Client: Which surface of the target, a DUF6699 domain-containing protein from Boletales, does this minibinder cover?

Consultant: Mainly a helix bearing acidic and nonpolar side chains, along with a basic helical stretch and nearby loops. All structures and binding effects here come from computation, not measurement.

Client: The target is MNPYPNRQPTDWYGQYNPHVYVPSYYNQPYQPTGWLGFNFDRPAPKSKWPSLNPVLASDMTYVRYDIRKPAREGITLVTWQQISHVPAFVAPTYEMLIVSKAFPWSIVIRAPAGSVVTCGAIFDGLYEMLQKYIEDSEWAIVALDKTRREAIEKAAKLRQEKDNDKRLKRIDWLGDTPLFKGLEKDEEFEKKRHLPGSANFAETWVVRFGKP

The starting binder, our first parent, is SKVVRKVLRDIGESEEEIEKLVKKHGIDFSPFDKKPIKNFSNKEIVDFVKLGAKMLPDDQDKLFKFVDYINIRYR

Computed backbone of the complex, before any changes:
């Protein structure tokens, strides 16, 4: 008997953590037959991180995704159909942590029961987490950073003209750099951002963003 | 200053660095020592973080970690 069948995901301290993304769909485990396409026998340019799907890797990705749009709209239909259900990692991976130098939030991706973290879950998770509102305490840290505050407010104004939502969203924090530039491994940065006593994730990756 | 020292300790700052940061000119955290941070109102959390931002202006990663920790732990 589960007394909390609809609990939001918890993490690190057994408490609600608003940075956790869990896909709303059940995804079946996928046995990859093609990592970058249909021919594994041909040599490909080597990533620094062979455990990560190349469509996600900062040194390999060909995906051009402006994360202001949902992944199904911002990634071409052909590419999305090819990659969205493909595992993000060579080894079965059921959860991962994403951090970035661009913003304060750390983002947990957890696969639904019976599936692994997919490339689609990562793109969807980034989009969904960045559509959340900026909390007053988070906004407070730019009180003395006029340049960052103005860049965020400018991005928010442009977005608000489209969605008519006057509240600041986390996506506005990226200013004029909403283009997904891939994931990379950075153990030094990972250690710097790690909270002592919190859960350790075997897969912790740094997301980069750029100008379109 | 006991609340800010606890937060800095919790995010992994050394005692040496904590003393350096807390002694910065013009920064008085004593108004926030009247009750545990878990009992802070939303306004008190915001004001505390604003003051923390003055303490950490040259280290964006520490500032981001500081606010991320507070929001996860106390929000």
């Amino acid at each position: 008997m589960n007394p909390y069948p609809n609990r939001q995901p918890t993490d690190w301290y057994g408490q609600y953590n608003p940075h956790v993304y869990v896909p709303s769909y059940y995804n079946q485990p996928y046995q990859p037959t093609g990592w970058l396409g249909f021919n594994f026998d041909r040599p490909a340019p080597k990533s620094k991180w062979p455990s990560l799907n190349p469509v996600l890797a900062s040194d390999m990705t060909y995906v051009r995704y402006d994360i202001r749009k949902p992944a199904r709209e911002g990634i071409t239909l052909v590419t999305w159909q090819q990659i969205s259900h493909v595992p993000a990692f060579v080894a079965p991976t059921y959860e991962m942590l994403i951090v970035s130098k661009a913003f304060p939030w750390s983002i947990v991706i957890r696969a639904p029961a019976g599936s692994v973290v997919t490339c689609g879950a990562i793109f969807d998770g980034l989009y969904e987490m960045l559509q959340k509102y900026i909390e007053d305490s988070e906004w407070a840290i730019v009180a003395l950073d006029k340049t960052r505050r103005e860049a965020i407010e400018k991005a928010a104004k442009l977005r608000q003209e489209k969605d008519n939502d006057k509240r600041l969203k986390r996506i506005d924090w990226l200013g004029d750099t909403p283009l997904f530039k891939g994931l990379e491994k950075d153990e030094e940065f990972e250690k710097k951002r790690h909270l002592p006593g919190s859960a350790n994730f075997a897969e912790t990756w740094v997301v980069r963003f750029g100008k379109p | 200053s006991k609340v800010v020292r606890k937060v800095l300790r919790d995010i992994g700052e050394s005692e040496e660095e904590i003393e350096k940061l807390v002694k910065k000119h013009g920064i008085d955290f004593s108004p926030f020592d009247k009750k545990p941070i878990k009992n802070f109102s939303n306004k008190e959390i915001v004001d505390f973080v604003k003051l923390g931002a003055k303490m950490l202006p040259d280290d964006q990663d520490k500032l981001f970690k500081f606010v991320d920790y507070i929001n996860i732990r106390y929000r």

What does swapping the binder's phenylalanine 64 to leucine do?

Consultant: It is expected to hurt badly. Phe64 lies on helix 4, nestled among the target's Phe103, Pro104, Ile141, Trp173 and Arg193. With leucine, no reliable binding arrangement emerges, suggesting that this pocket needs a broad, flat ring.

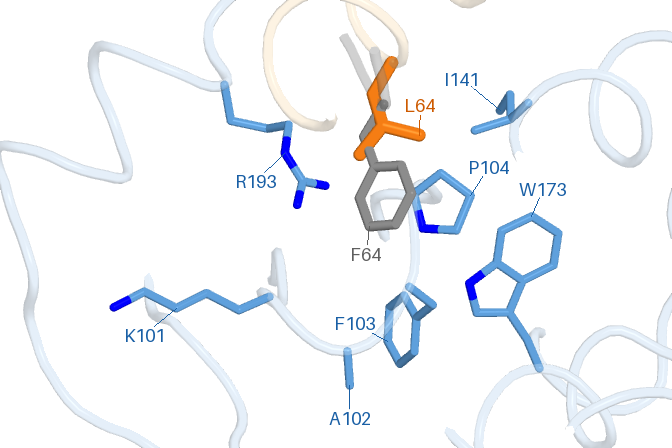
Phenylalanine 64 to leucine near target Phe103, Pro104 and Trp173, with the old side chain gray, the new one orange and target residues blue. In every panel, a dashed line is a polar contact in that particular model; only those that persist from model to model count as bonds in the text.

Client: And valine 46 to asparagine, on helix 3?

Consultant: That variant is predicted to bind far worse. Val46 rests against the target's Asp136 and Ser137, which asparagine only grazes. A snug fit probably matters more here than matching polar neighbors.

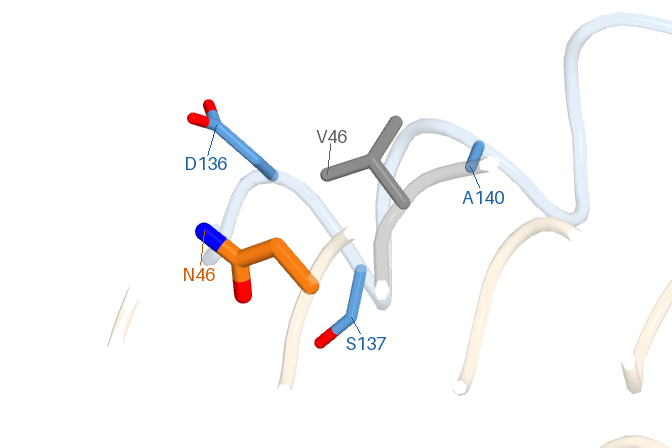
Valine 46 to asparagine, with target Asp136, Ser137 and Ala140.

Client: What about valine 46 to tryptophan?

Consultant: The calculation strongly disfavors it. The ring leaves target Asp136 and Ser137 for Trp139, Ala140 and Ala143, while binder Ile45 settles against Ser137. Both trials at this position suggest that valine's compact shape suits it.

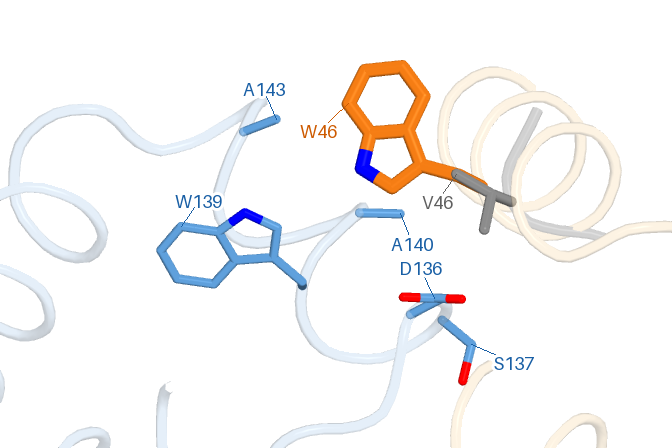
Valine 46 to tryptophan, with target Asp136, Ser137, Trp139 and Ala143.

Client: Suppose we combine isoleucine 45 to valine, alanine 53 to serine and arginine 75 to valine.

Consultant: That gives a much poorer predicted binder. Position 45 skims target Ser137 either way. Ser53, on helix 3, loses alanine's contact with target Ile141, and Val75, at the binder's tail, cannot keep the salt bridge to target Glu135. Binder Val49, Lys50 and Gln60 also lose contacts, so no single swap can be blamed.

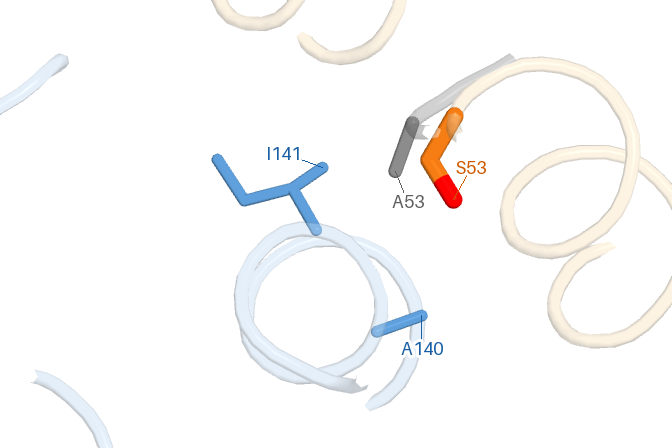
Alanine 53 to serine, with target Ala140 and Ile141.

Client: How about isoleucine 11 to serine, alanine 53 to phenylalanine and leucine 63 to glutamate?

Consultant: Together they are expected to hurt greatly. The variant has no dependable placement on the target. In the parent, Ile11 on helix 1 brushes target Leu195 and Pro196, while Ala53 and Leu63 both meet target Ile141. Bulk and charge beside that nonpolar residue are plausible causes.

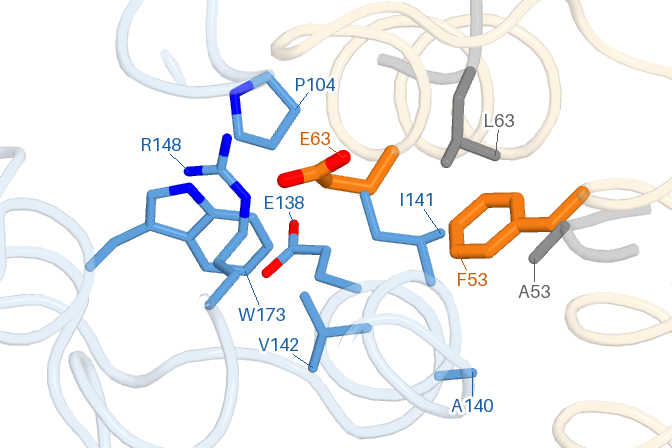
Alanine 53 to phenylalanine and leucine 63 to glutamate, overlaid on the parent's pose near target Ala140 and Ile141.

Client: And aspartate 10 to tryptophan, valine 49 to tryptophan and tyrosine 69 to leucine?

Consultant: This set is predicted to bind much worse. How it would sit is uncertain. The parent's Asp10 is at the fringe by target Pro196, Val49 fits against target Ser137 and Ala140, and Tyr69 leans on target Leu195. Tryptophan may crowd position 49, though this trial cannot isolate that.

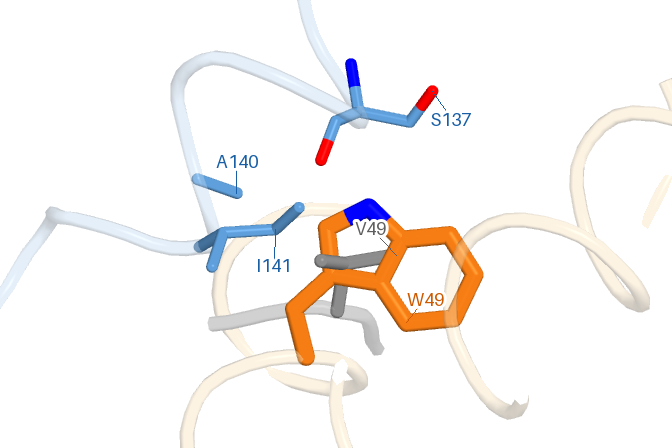
Valine 49 to tryptophan, with target Ser137, Ala140 and Ile141.

Client: What happens with isoleucine 72 to arginine?

Consultant: It is expected to help. Ile72, late in helix 4, hardly reaches target Leu195, whereas arginine lies against it, probably thanks to its longer side chain. This variant becomes the parent.

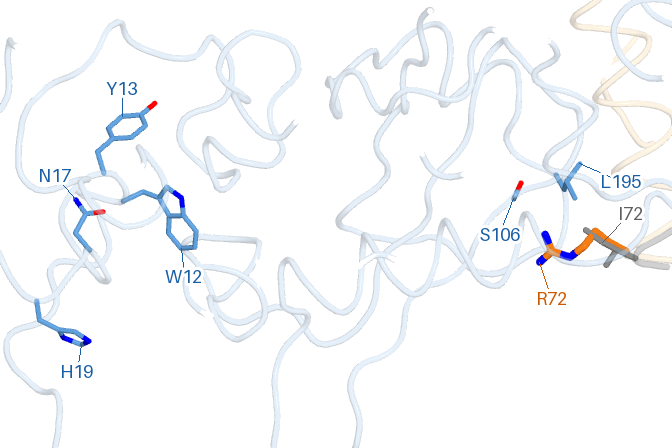
Isoleucine 72 to arginine, with target Ser106 and Leu195.

Client: Take aspartate 61 to alanine, tyrosine 69 to phenylalanine and arginine 75 to lysine.

Consultant: The combination is heavily disfavored by the calculation. Ala61, on helix 4, still touches target Lys192 but forfeits the salt bridge. Phe69 stays on target Leu195, while Lys75, though positive, fails to hold target Glu135. The lost charge pairs may explain it, although binder Phe64 also slips off target Trp173.

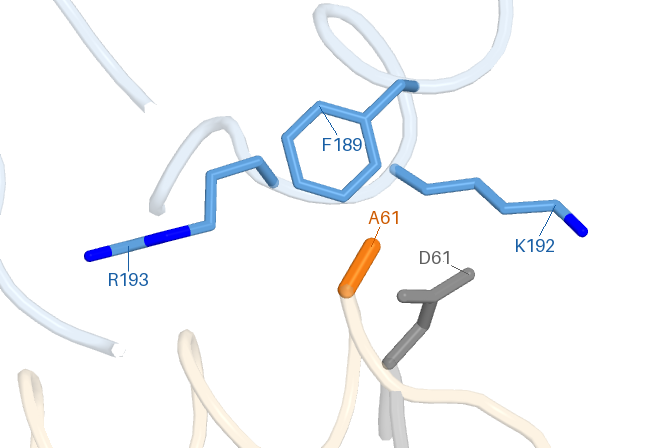
Aspartate 61 to alanine, with target Phe189, Lys192 and Arg193.

Client: And glutamine 60 to glutamate?

Consultant: It makes a poorer predicted binder. Gln60, on helix 4, hydrogen-bonds to the target's Arg148 and Lys101 backbone. Glutamate forms a salt bridge with Arg148, but loses the backbone bond and approaches the target's negative Asp145. Those costs seem to outweigh the gain.

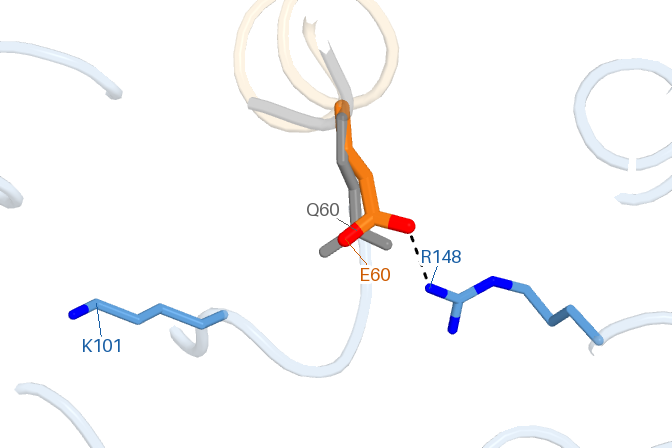
Glutamine 60 to glutamate, with target Lys101 and Arg148.

Client: What of aspartate 68 to glutamate?

Consultant: It is predicted to bind about as well as the parent, so it is not kept. Asp68, on helix 4, touches target Pro104 and hydrogen-bonds to target Ser106. The longer glutamate gives up that bond and reaches target Trp105 and Leu195, but nears the like charge of target Glu138. The effects may cancel.

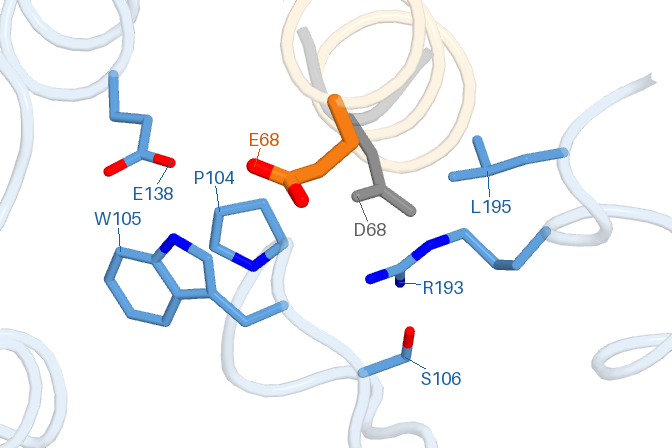
Aspartate 68 to glutamate, with target Pro104, Trp105, Ser106, Glu138 and Leu195.

Client: Now consider phenylalanine 64 to tyrosine, aspartate 68 to glutamate and tyrosine 69 to asparagine.

Consultant: The calculation favors this set, and all three carry forward. Tyr64 keeps a ring against the target's Phe103, Pro104 and Ile141, trading Ala102 and Trp173 for Arg193. Glu68 moves onto target Leu195, as does binder Ile11, while Asn69 largely withdraws from it. Glu68 alone made little difference, so the gain presumably involves the other swaps or their combination.

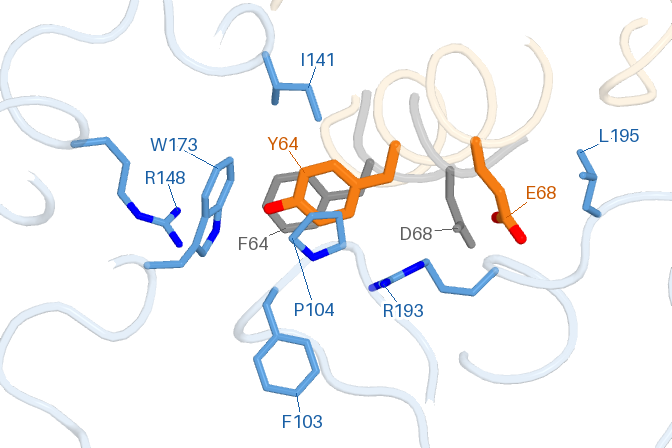
Phenylalanine 64 to tyrosine and aspartate 68 to glutamate, with target Phe103, Pro104, Ile141, Arg193 and Leu195.

Client: How do isoleucine 11 to leucine, lysine 54 to tyrosine and arginine 72 to glutamine fare?

Consultant: They yield a far poorer predicted binder. In this parent, Arg72 lies along target Leu195 and Ser198 and hydrogen-bonds to the target's Gly197 backbone. The shorter glutamine scarcely reaches that loop. Leu11 also loosens from Leu195, while Tyr54 keeps lysine's contact with target Leu144. A weaker hold on the loop is the likely cause.

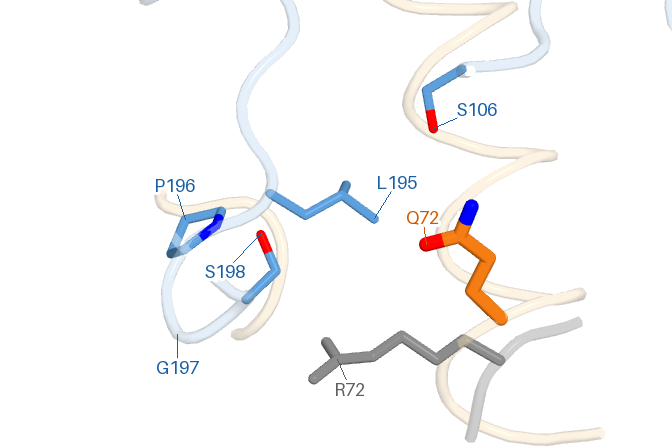
Arginine 72 to glutamine, with target Leu195, Gly197 and Ser198.

Client: And tyrosine 64 to aspartate?

Consultant: Expect it to hurt severely. The modelled complex no longer settles into a trustworthy arrangement. A short, charged side chain presumably cannot replace the ring against target Phe103, Pro104 and Ile141. Like leucine earlier, it points to a need for an aromatic residue.

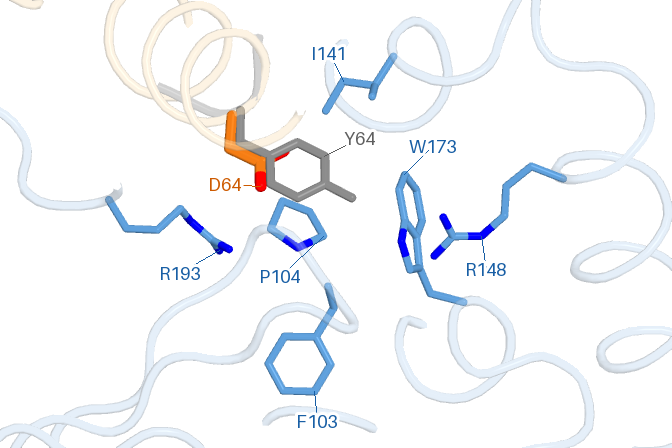
Tyrosine 64 to aspartate, overlaid on the parent's pose with target Phe103, Pro104, Ile141 and Arg193.

Client: What about asparagine 71 to tyrosine?

Consultant: That is predicted to bind far worse. Asn71, on helix 4, hydrogen-bonds to target Ser137, whereas tyrosine bonds to and rests on target Glu135. Binder Asn42 loses its bond to target Asp136, and binder Val67 leaves target Glu138, so the ring may disturb the fit nearby.

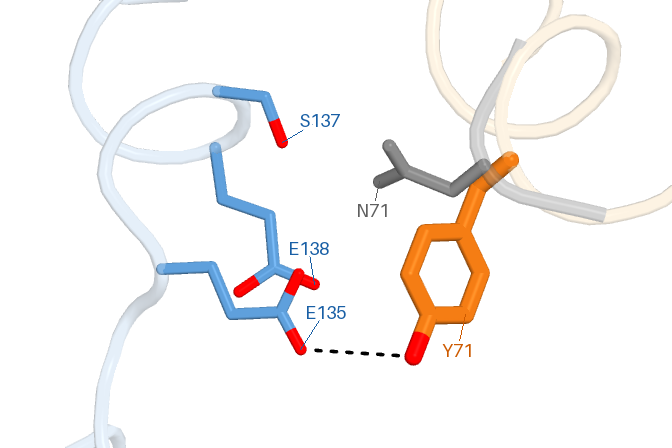
Asparagine 71 to tyrosine, with target Glu135, Ser137 and Glu138.

Client: And aspartate 10 to phenylalanine?

Consultant: It is sharply disfavored by the calculation. Asp10 only skirts target Leu195 and Pro196. Phenylalanine settles on Leu195, but binder Ile11 loses its place there. That exchange does not readily explain so large a drop.

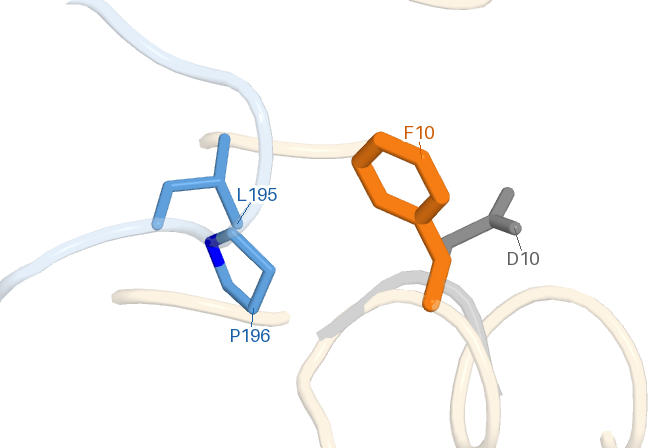
Aspartate 10 to phenylalanine, with target Leu195 and Pro196.

Client: Which design comes out best overall?

Consultant: The one carrying Tyr64, Glu68, Asn69 and Arg72. It is predicted to bind far better than the start, with a confidently modelled interface.

Its sequence is SKVVRKVLRDIGESEEEIEKLVKKHGIDFSPFDKKPIKNFSNKEIVDFVKLGAKMLPDDQDKLYKFVENINRRYR

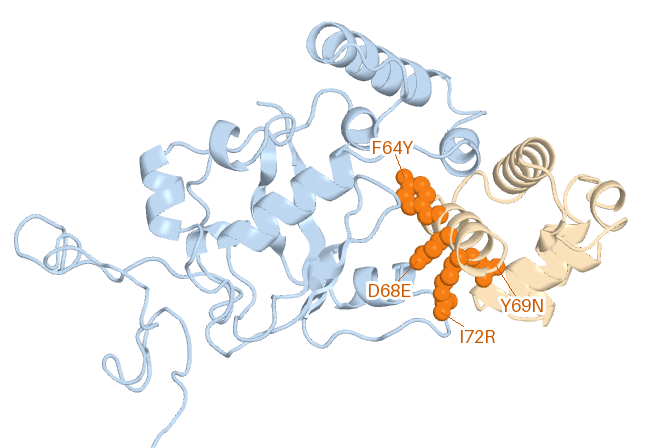
The whole final complex, with the target pale blue, the binder pale orange and the changed side chains as orange spheres.

Client: So what does this target want from a binder?

Consultant: The predictions favor an aromatic ring at binder position 64, against target Phe103, Pro104 and Ile141, and a long arginine at 72, along the target's Leu195 loop. Facing the target's partly acidic helix, they favor compact Val46 and a small hydrogen-bonding residue such as Asn71. Neutral Gln60 is preferred to glutamate.

Combined swaps suggest, less firmly, keeping nonpolar Val49, Ala53 and Leu63 around target Ile141, and the salt bridges from binder Asp61 to target Lys192 and from binder Arg75 to target Glu135. The predictions argue against losing the ring at 64, putting asparagine at 46, or adding bulky rings at 10, 46 or 71, even where those make new contacts.